User: The target is the ATPase component of the general energizing module of ECF transporters from Staphylococcus aureus.

Target sequence: MNPDIIVVDEPTAGLDPQSKRQVMRLLKSLQTDENKTIILISHDMNEVARYADEVIVMKEGSIVSQTSPKELFKIKKKLADWHIGLPEIVQLQYDFEQKYQTKLKDIALTEEAFVSLYKEWQHEK

Starting nanobody: EVQLQASGGGFVQPGGSLRLSCAASGSTSGLRIVGWFRQAPGKEREFVSAIYSRGSDTSYYADSVKGRFTISRDNSKNTVYLQMNSLRAEDTATYYCAPIGSYGSGGGFLYWGQGTQVTVSS

Predicted structure:
């Protein structure tokens, strides 16, 4: 019996940007088309934001958080304490919100989501 | 611990063909996905193709090689093959095979190994 779980450790380290996307698409297709569960070990928060359904944060051998990517990236003070950076698009959104003294309706995990939130903000302005 | 060894490189004229081999040895029972990667001098390593090592016959290709390269496996020999057709100068590189996620798969010992050189030149 083939196991339904595949563990991958830093699968895109050292690859050029296009190859990183292609490997991540391969892993996503295993999940969606082959019904596999993917456990990804990664330090790339952009990959976490774009692809993860659930994030487990480990510190000193213990689980300190298990949440969605959206909920994880809202707790900025704890992320700093854990030495976890923000995905680029989330950092962009926070910079935008500080500059314009505003708060968008949600946290964007992708460029498309940010554009949608920005357009809504513009129409409400 | 699994070891993957690439071989079969050589010199070939544009439009020619080569078949690369990736032989697996050691503890192959946990080997799920084998990928081919390549690196030309001065460039970052790029993804070429991947296949399940057993079970599914699903395969994946980078856009730059799709339609020209075919990946396959022979489980009786624990070997994955990359058939490269219609070769072009831009295919010149050192080719490596590795498990997907190879950089620290549980042990930090997974390595690209010595690759096999493919040179496409007139």
């Amino acid at each position: 019996m083939n196991p339904d779980i595949i563990v991958v450790d830093e699968p895109t380290a050292g690859l050029d940007p296009q190859s990183k996307r292609q490997v991540m698409r391969l892993l996503k297709s295993l999940q969606t088309d082959e019904n596999k569960t993917i456990i990804l070990i990664s330090h790339d928060m952009n990959e976490v934001a774009r692809y993860a359904d659930e994030v487990i944060v480990m510190k000193e051998g213990s689980i300190v958080s298990q949440t969605s990517p959206k909920e994880l990236f809202k707790i900025k003070k704890k992320l700093a304490d854990w030495h976890i950076g923000l995905p680029e698009i989330v950092q962009l959104q926070y910079d935008f919100e500080q500059k314009y003294q505003t708060k968008l309706k949600d946290i964007a995990l992708t460029e498309e989501a940010f554009v949608s939130l920005y357009k809504e903000w513009q129409h409400e302005k | 611990e699994v070891q993957l060894q690439a071989s079969g490189g050589g010199f070939v004229q544009p439009g020619g063909s080569l078949r690369l081999s990736c032989a697996a040895s050691g503890s192959t029972s946990g080997l799920r996905i084998v990928g081919w990667f390549r690196q030309a001098p001065g460039k970052e390593r790029e993804f070429v193709s991947a296949i399940y090592s057993r079970g599914s016959d699903t395969s994946y290709y980078a856009d730059s090689v799709k339609g020209r390269f075919t990946i396959s496996r022979d489980n009786s020999k624990n070997t994955v093959y990359l058939q490269m057709n219609s070769l072009r100068a831009e295919d010149t590189a050192t080719y490596y095979c590795a498990p997907i996620g190879s950089y620290g798969s549980g042990g930090g010992f997974l390595y690209w190994g010595q690759g096999t050189q493919v040179t496409v030149s007139s």

Reply: All structures and binding outcomes discussed here are computed predictions, not measurements.

User: Numbering the nanobody sequentially, what do Y52→K and S56→A do in CDR2?

Reply: Y52 rests against target L30 and E34, and S56 grazes E34. Predicted binding is unchanged, so the starting nanobody remains the parent sequence, the best design so far. K52 forms a salt bridge with E34, perhaps offsetting the lost packing, while A56 has no stable contact.

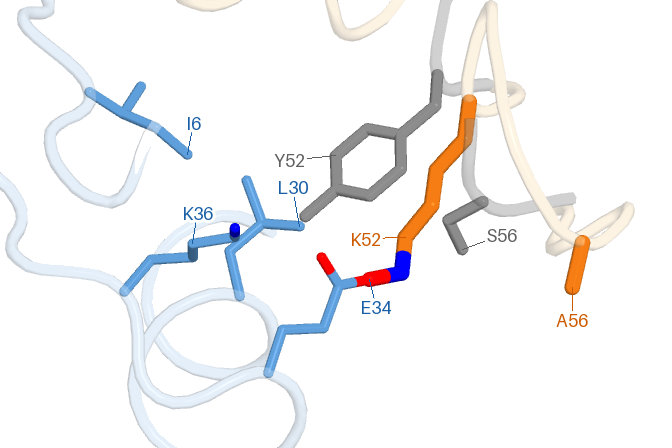
Y52→K and S56→A near target L30 and E34, with old side chains gray, new ones orange and target residues blue. Throughout, dashed lines are the polar contacts of just the one model drawn; some don't hold up in repeat predictions, and the text doesn't count them.

User: What about I33→A with G104→E?

Reply: I33 in CDR1 leans on target L30, and G104 in CDR3 brushes target D9. The predicted effect is strongly negative, with no reliable pose. Lost hydrophobic packing or a new negative charge near D9 could be responsible.

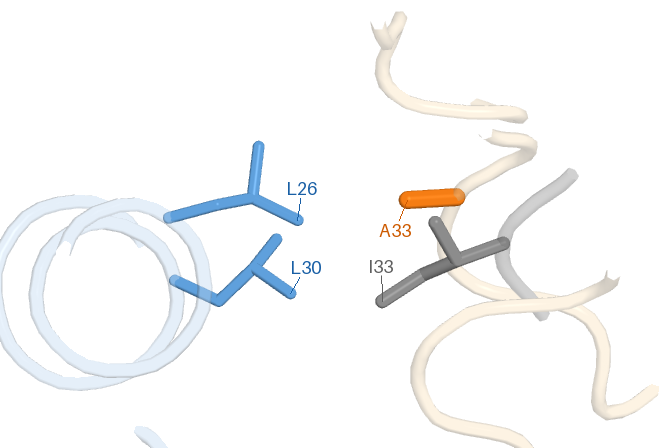
I33→A beside target L26 and L30.

User: And R32→F, A50→V, G104→N and G106→Y together?

Reply: R32 in CDR1 lies against target I6, near the like-charged K36. A50 in CDR2 skims target L26, and both CDR3 glycines skim D9. Predicted binding is greatly reduced. The variant cannot be placed confidently, so contacts cannot identify the cause.

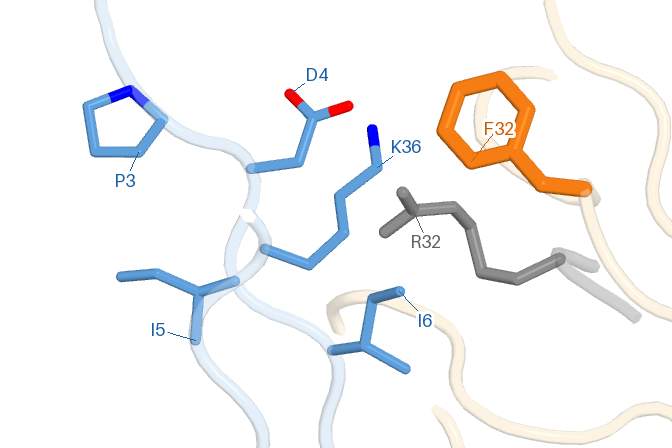
R32→F near target D4, I5, I6 and K36.

User: How does I33→T with R54→K fare?

Reply: I33 contacts target L30, while R54 in CDR2 has no steady partner. This pair is expected to hurt badly and leaves the pose uncertain. Since lysine keeps the charge at 54, the smaller, more polar threonine is the likelier cause.

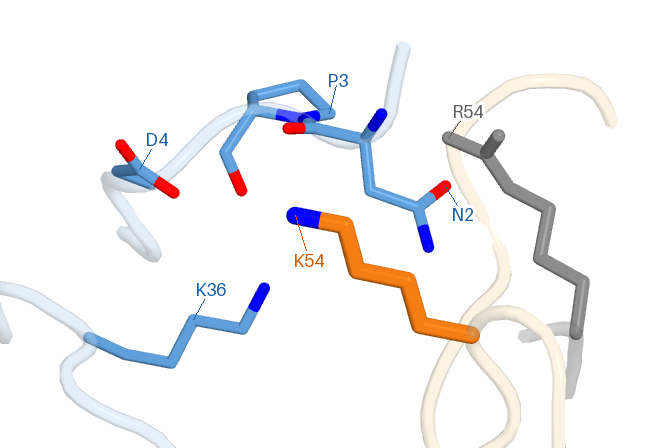
R54→K, overlaid on the parent pose, near target N2, P3, D4 and K36.

User: What happens with G101→N and S102→R?

Reply: Neither original CDR3 residue touches the target consistently. Predicted binding is improved, and this variant becomes the parent sequence. N101 packs against target I6, R102 makes a backbone-to-backbone hydrogen bond with target V7, and binder Y52 gains contact with target K36. CDR3 seems to anchor along a target strand, though neither mutation can be credited alone.

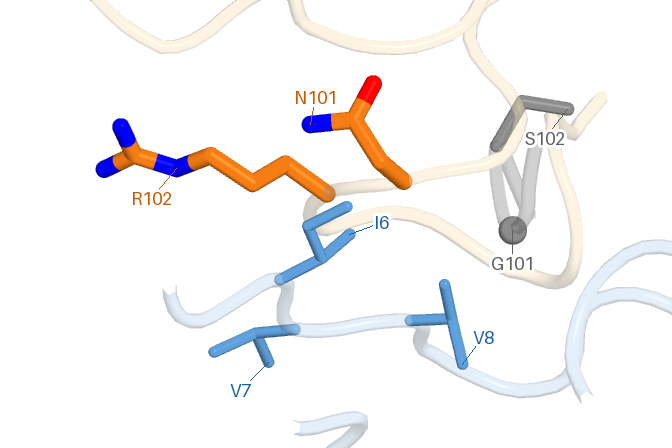
G101→N and S102→R beside target I6, V7 and V8, with the old binder overlaid on the new pose.

User: What about S56→R, I100→S, Y103→N and G106→L?

Reply: S56 now hydrogen-bonds to target E34. In CDR3, I100 lightly touches target V8 and L27, Y103 grazes D9, and G106 grazes D9 through P11. The predicted effect is strongly negative, and no dependable pose emerges. Putting polar serine beside hydrophobic target residues may contribute, but the four mutations cannot be separated.

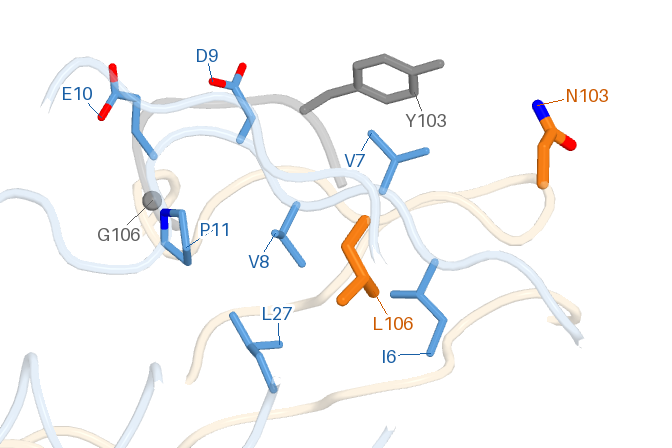
G106→L and Y103→N, overlaid on the parent pose, near target D9, E10 and P11.

User: And S56→A with I100→L?

Reply: S56 bonds to target E34, and I100 brushes V8 and L27. Predicted binding stays about the same, so neither mutation is kept. A56 loses the bond, and L100 only skims target V7, V8, P11 and L26. Binder I33 also loses its packing with target L30, and binder Y60 its hydrogen bond to target S29. The contacts do not explain why these losses are tolerated.

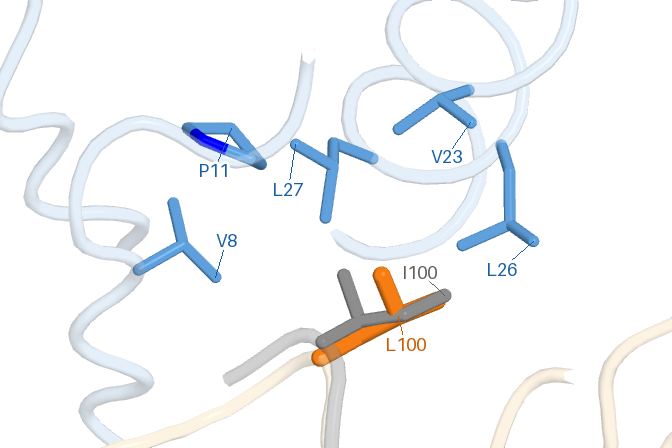
I100→L among target V8, P11, V23, L26 and L27.

User: What do I33→K and G106→P do?

Reply: I33 sits against target L30, and G106 skirts target D9 through P11. They are expected to hurt severely, with no trustworthy pose. Lysine brings charge to a hydrophobic contact and proline restricts a flexible backbone, so either could be disruptive.

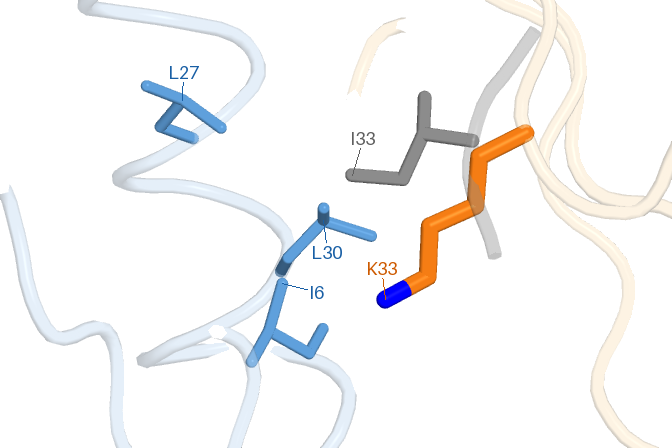
I33→K near target I6, L27 and L30.

User: What if I100→L is paired with G104→M?

Reply: I100 grazes target V8 and L27, and G104 grazes D9. The predicted effect is neutral, and the parent sequence stays. L100 just reaches V8, while M104 finds no lasting partner. Binder I33 and Y60 lose the same contacts as before, possibly offset by binder Y52 hydrogen-bonding to target D4 and packing against I6.

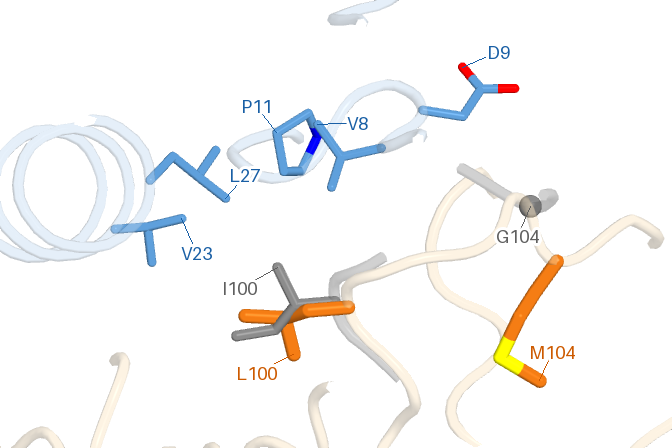
I100→L and G104→M near target V8, D9 and L27.

User: How about S56→N with N101→K?

Reply: S56 hydrogen-bonds to target E34, and N101 rests on target I6. Predicted binding is sharply reduced. N56 has no stable contact, K101 only brushes target V7, and binder R32 loses a hydrogen bond to the backbone of target I5. Because an earlier variant tolerates losing the E34 bond, a poor fit of the long, charged lysine seems the likelier cause.

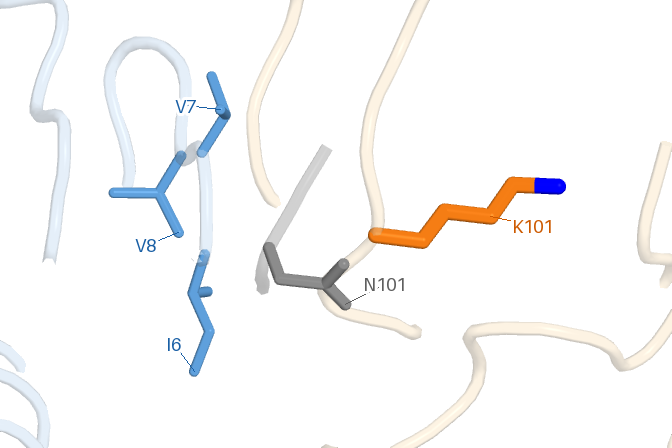
N101→K beside target I6, V7 and V8.

User: And S53→W, N101→A, R102→Y and Y103→P?

Reply: S53 in CDR2 has no steady contact. N101 packs against target I6, R102 bonds to the V7 backbone, and Y103 grazes D9. The predicted effect is negative. The pose shifts, W53 stays unengaged, and the new CDR3 residues touch only lightly. Binder I33 and F37 gain packing, but binder R32, F47 and Y52 each lose a contact. Weaker anchoring to the strand, perhaps through proline's constraint, is a plausible reason.

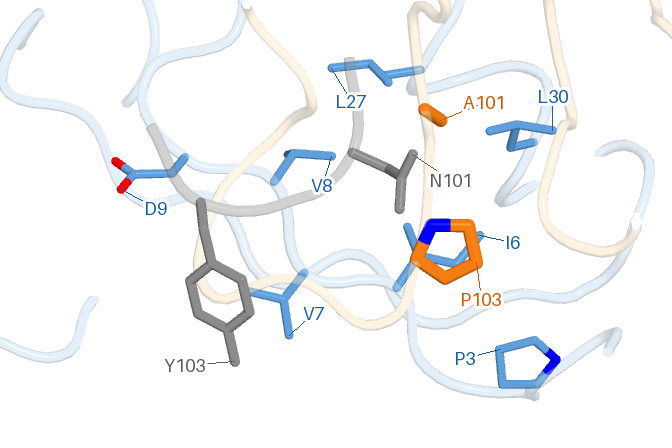
N101→A and Y103→P near target I6, V8, L27 and L30.

User: What comes of Y52→V, S53→W, T58→K and F109→Y?

Reply: Y52 lies against target L30 and K36, and T58 in CDR2 hydrogen-bonds to target E34. Neither S53 nor CDR3's F109 has a stable contact. This variant is expected to help and becomes the parent sequence. K58 hydrogen-bonds to target S29 and forms a salt bridge with D33. V52 merely brushes L30, and W53 and Y109 remain unengaged. Lysine probably suits this acidic stretch of helix, although its effect is not isolated.

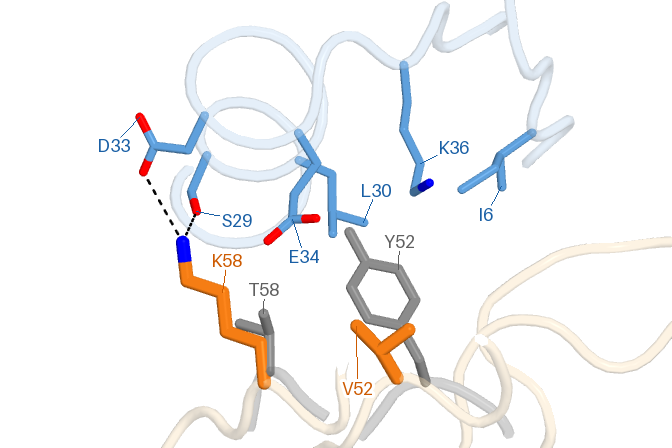
Y52→V and T58→K near target S29, L30, D33 and E34.

User: What about A50→T with N101→D?

Reply: A50 skims target L26, and N101 now only lightly touches target I6, V7 and V8. Predicted binding is reduced, even though T50 packs against L26 and binder Y60 against target L30. D101 keeps the same light contacts, so the cost may come from placing a charge beside hydrophobic residues.

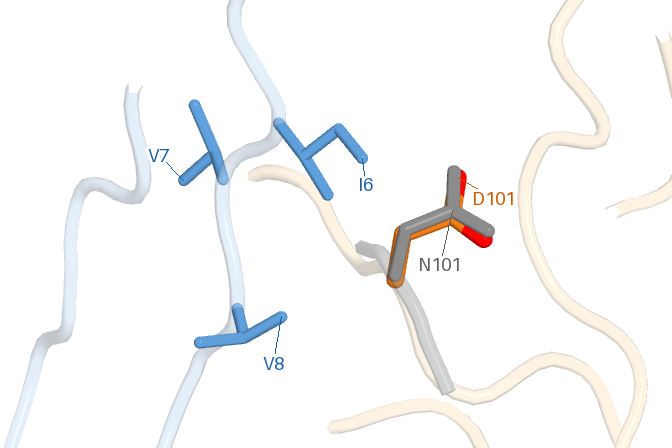
N101→D beside target I6, V7 and V8.

User: And I33→F with K58→H?

Reply: I33 now contacts target I6 and L30, while K58 engages target S29 and D33. The predicted effect is strongly negative, without a credible pose. Phenylalanine may be too bulky, and the shorter, mostly neutral histidine would probably forfeit the salt bridge.

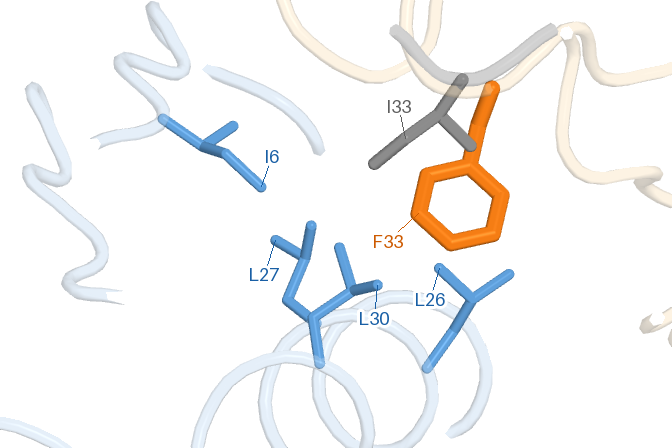
I33→F among target I6, L26, L27 and L30.

User: What do S56→G and I100→M do?

Reply: S56 now just grazes target E34, and I100 skims target V8, L26 and L27. The predicted effect is positive, and both mutations are kept. M100 packs against target V23, while G56 has no steady contact. Binder G55 gains a backbone hydrogen bond to target K36, and binder Y60 and R102 gain packing with target L30 and V7, respectively, though binder F47 loses target Q22. Flexible methionine may reach the helix better than isoleucine or leucine, and glycine may let CDR2 adjust.

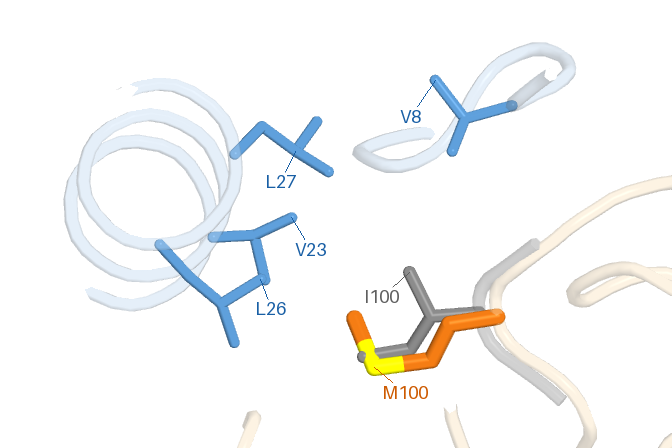
I100→M among target V8, V23, L26 and L27.

User: Which design is best overall?

Reply: That last variant, whose predicted binding is greatly improved over the start. It carries Y52→V, S53→W, S56→G, T58→K, I100→M, G101→N, S102→R and F109→Y, and its interface is confidently modelled.

Final nanobody: EVQLQASGGGFVQPGGSLRLSCAASGSTSGLRIVGWFRQAPGKEREFVSAIVWRGGDKSYYADSVKGRFTISRDNSKNTVYLQMNSLRAEDTATYYCAPMNRYGSGGGYLYWGQGTQVTVSS

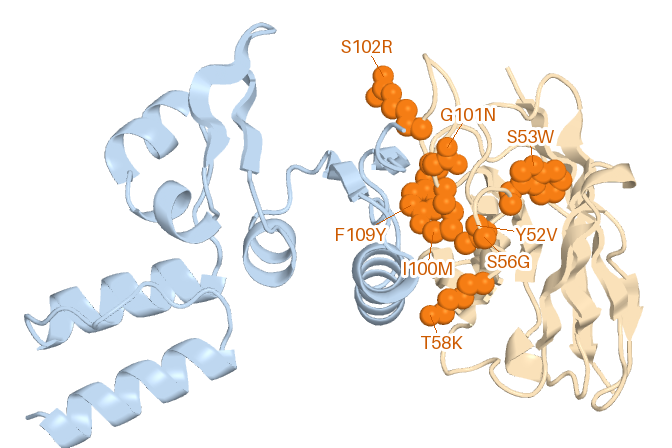
The final complex, with the target pale blue, the binder pale orange and mutated side chains as orange spheres.

User: What does this target want from a binder?

Reply: The predictions favor a hydrophobic core: binder I33 against target I6 and L30, M100 against V23, and framework residues F37, F47 and Y60 across target L15, V23, L26 and L30. Backbone hydrogen bonds tie binder R45 to target D16 and binder R102 to target V7.

Around that core, they favor positive side chains, with binder R32, K58 and R102 pairing with target D4, D33 and D9, respectively. In the final design, binder Y109 also packs against target E10 and P11 and hydrogen-bonds to the P11 backbone.

They disfavor either charge at binder position 101, and every variant replacing I33 or G106 lacks a reliable pose. Since the mutations always come in groups, these position-specific preferences remain inferences.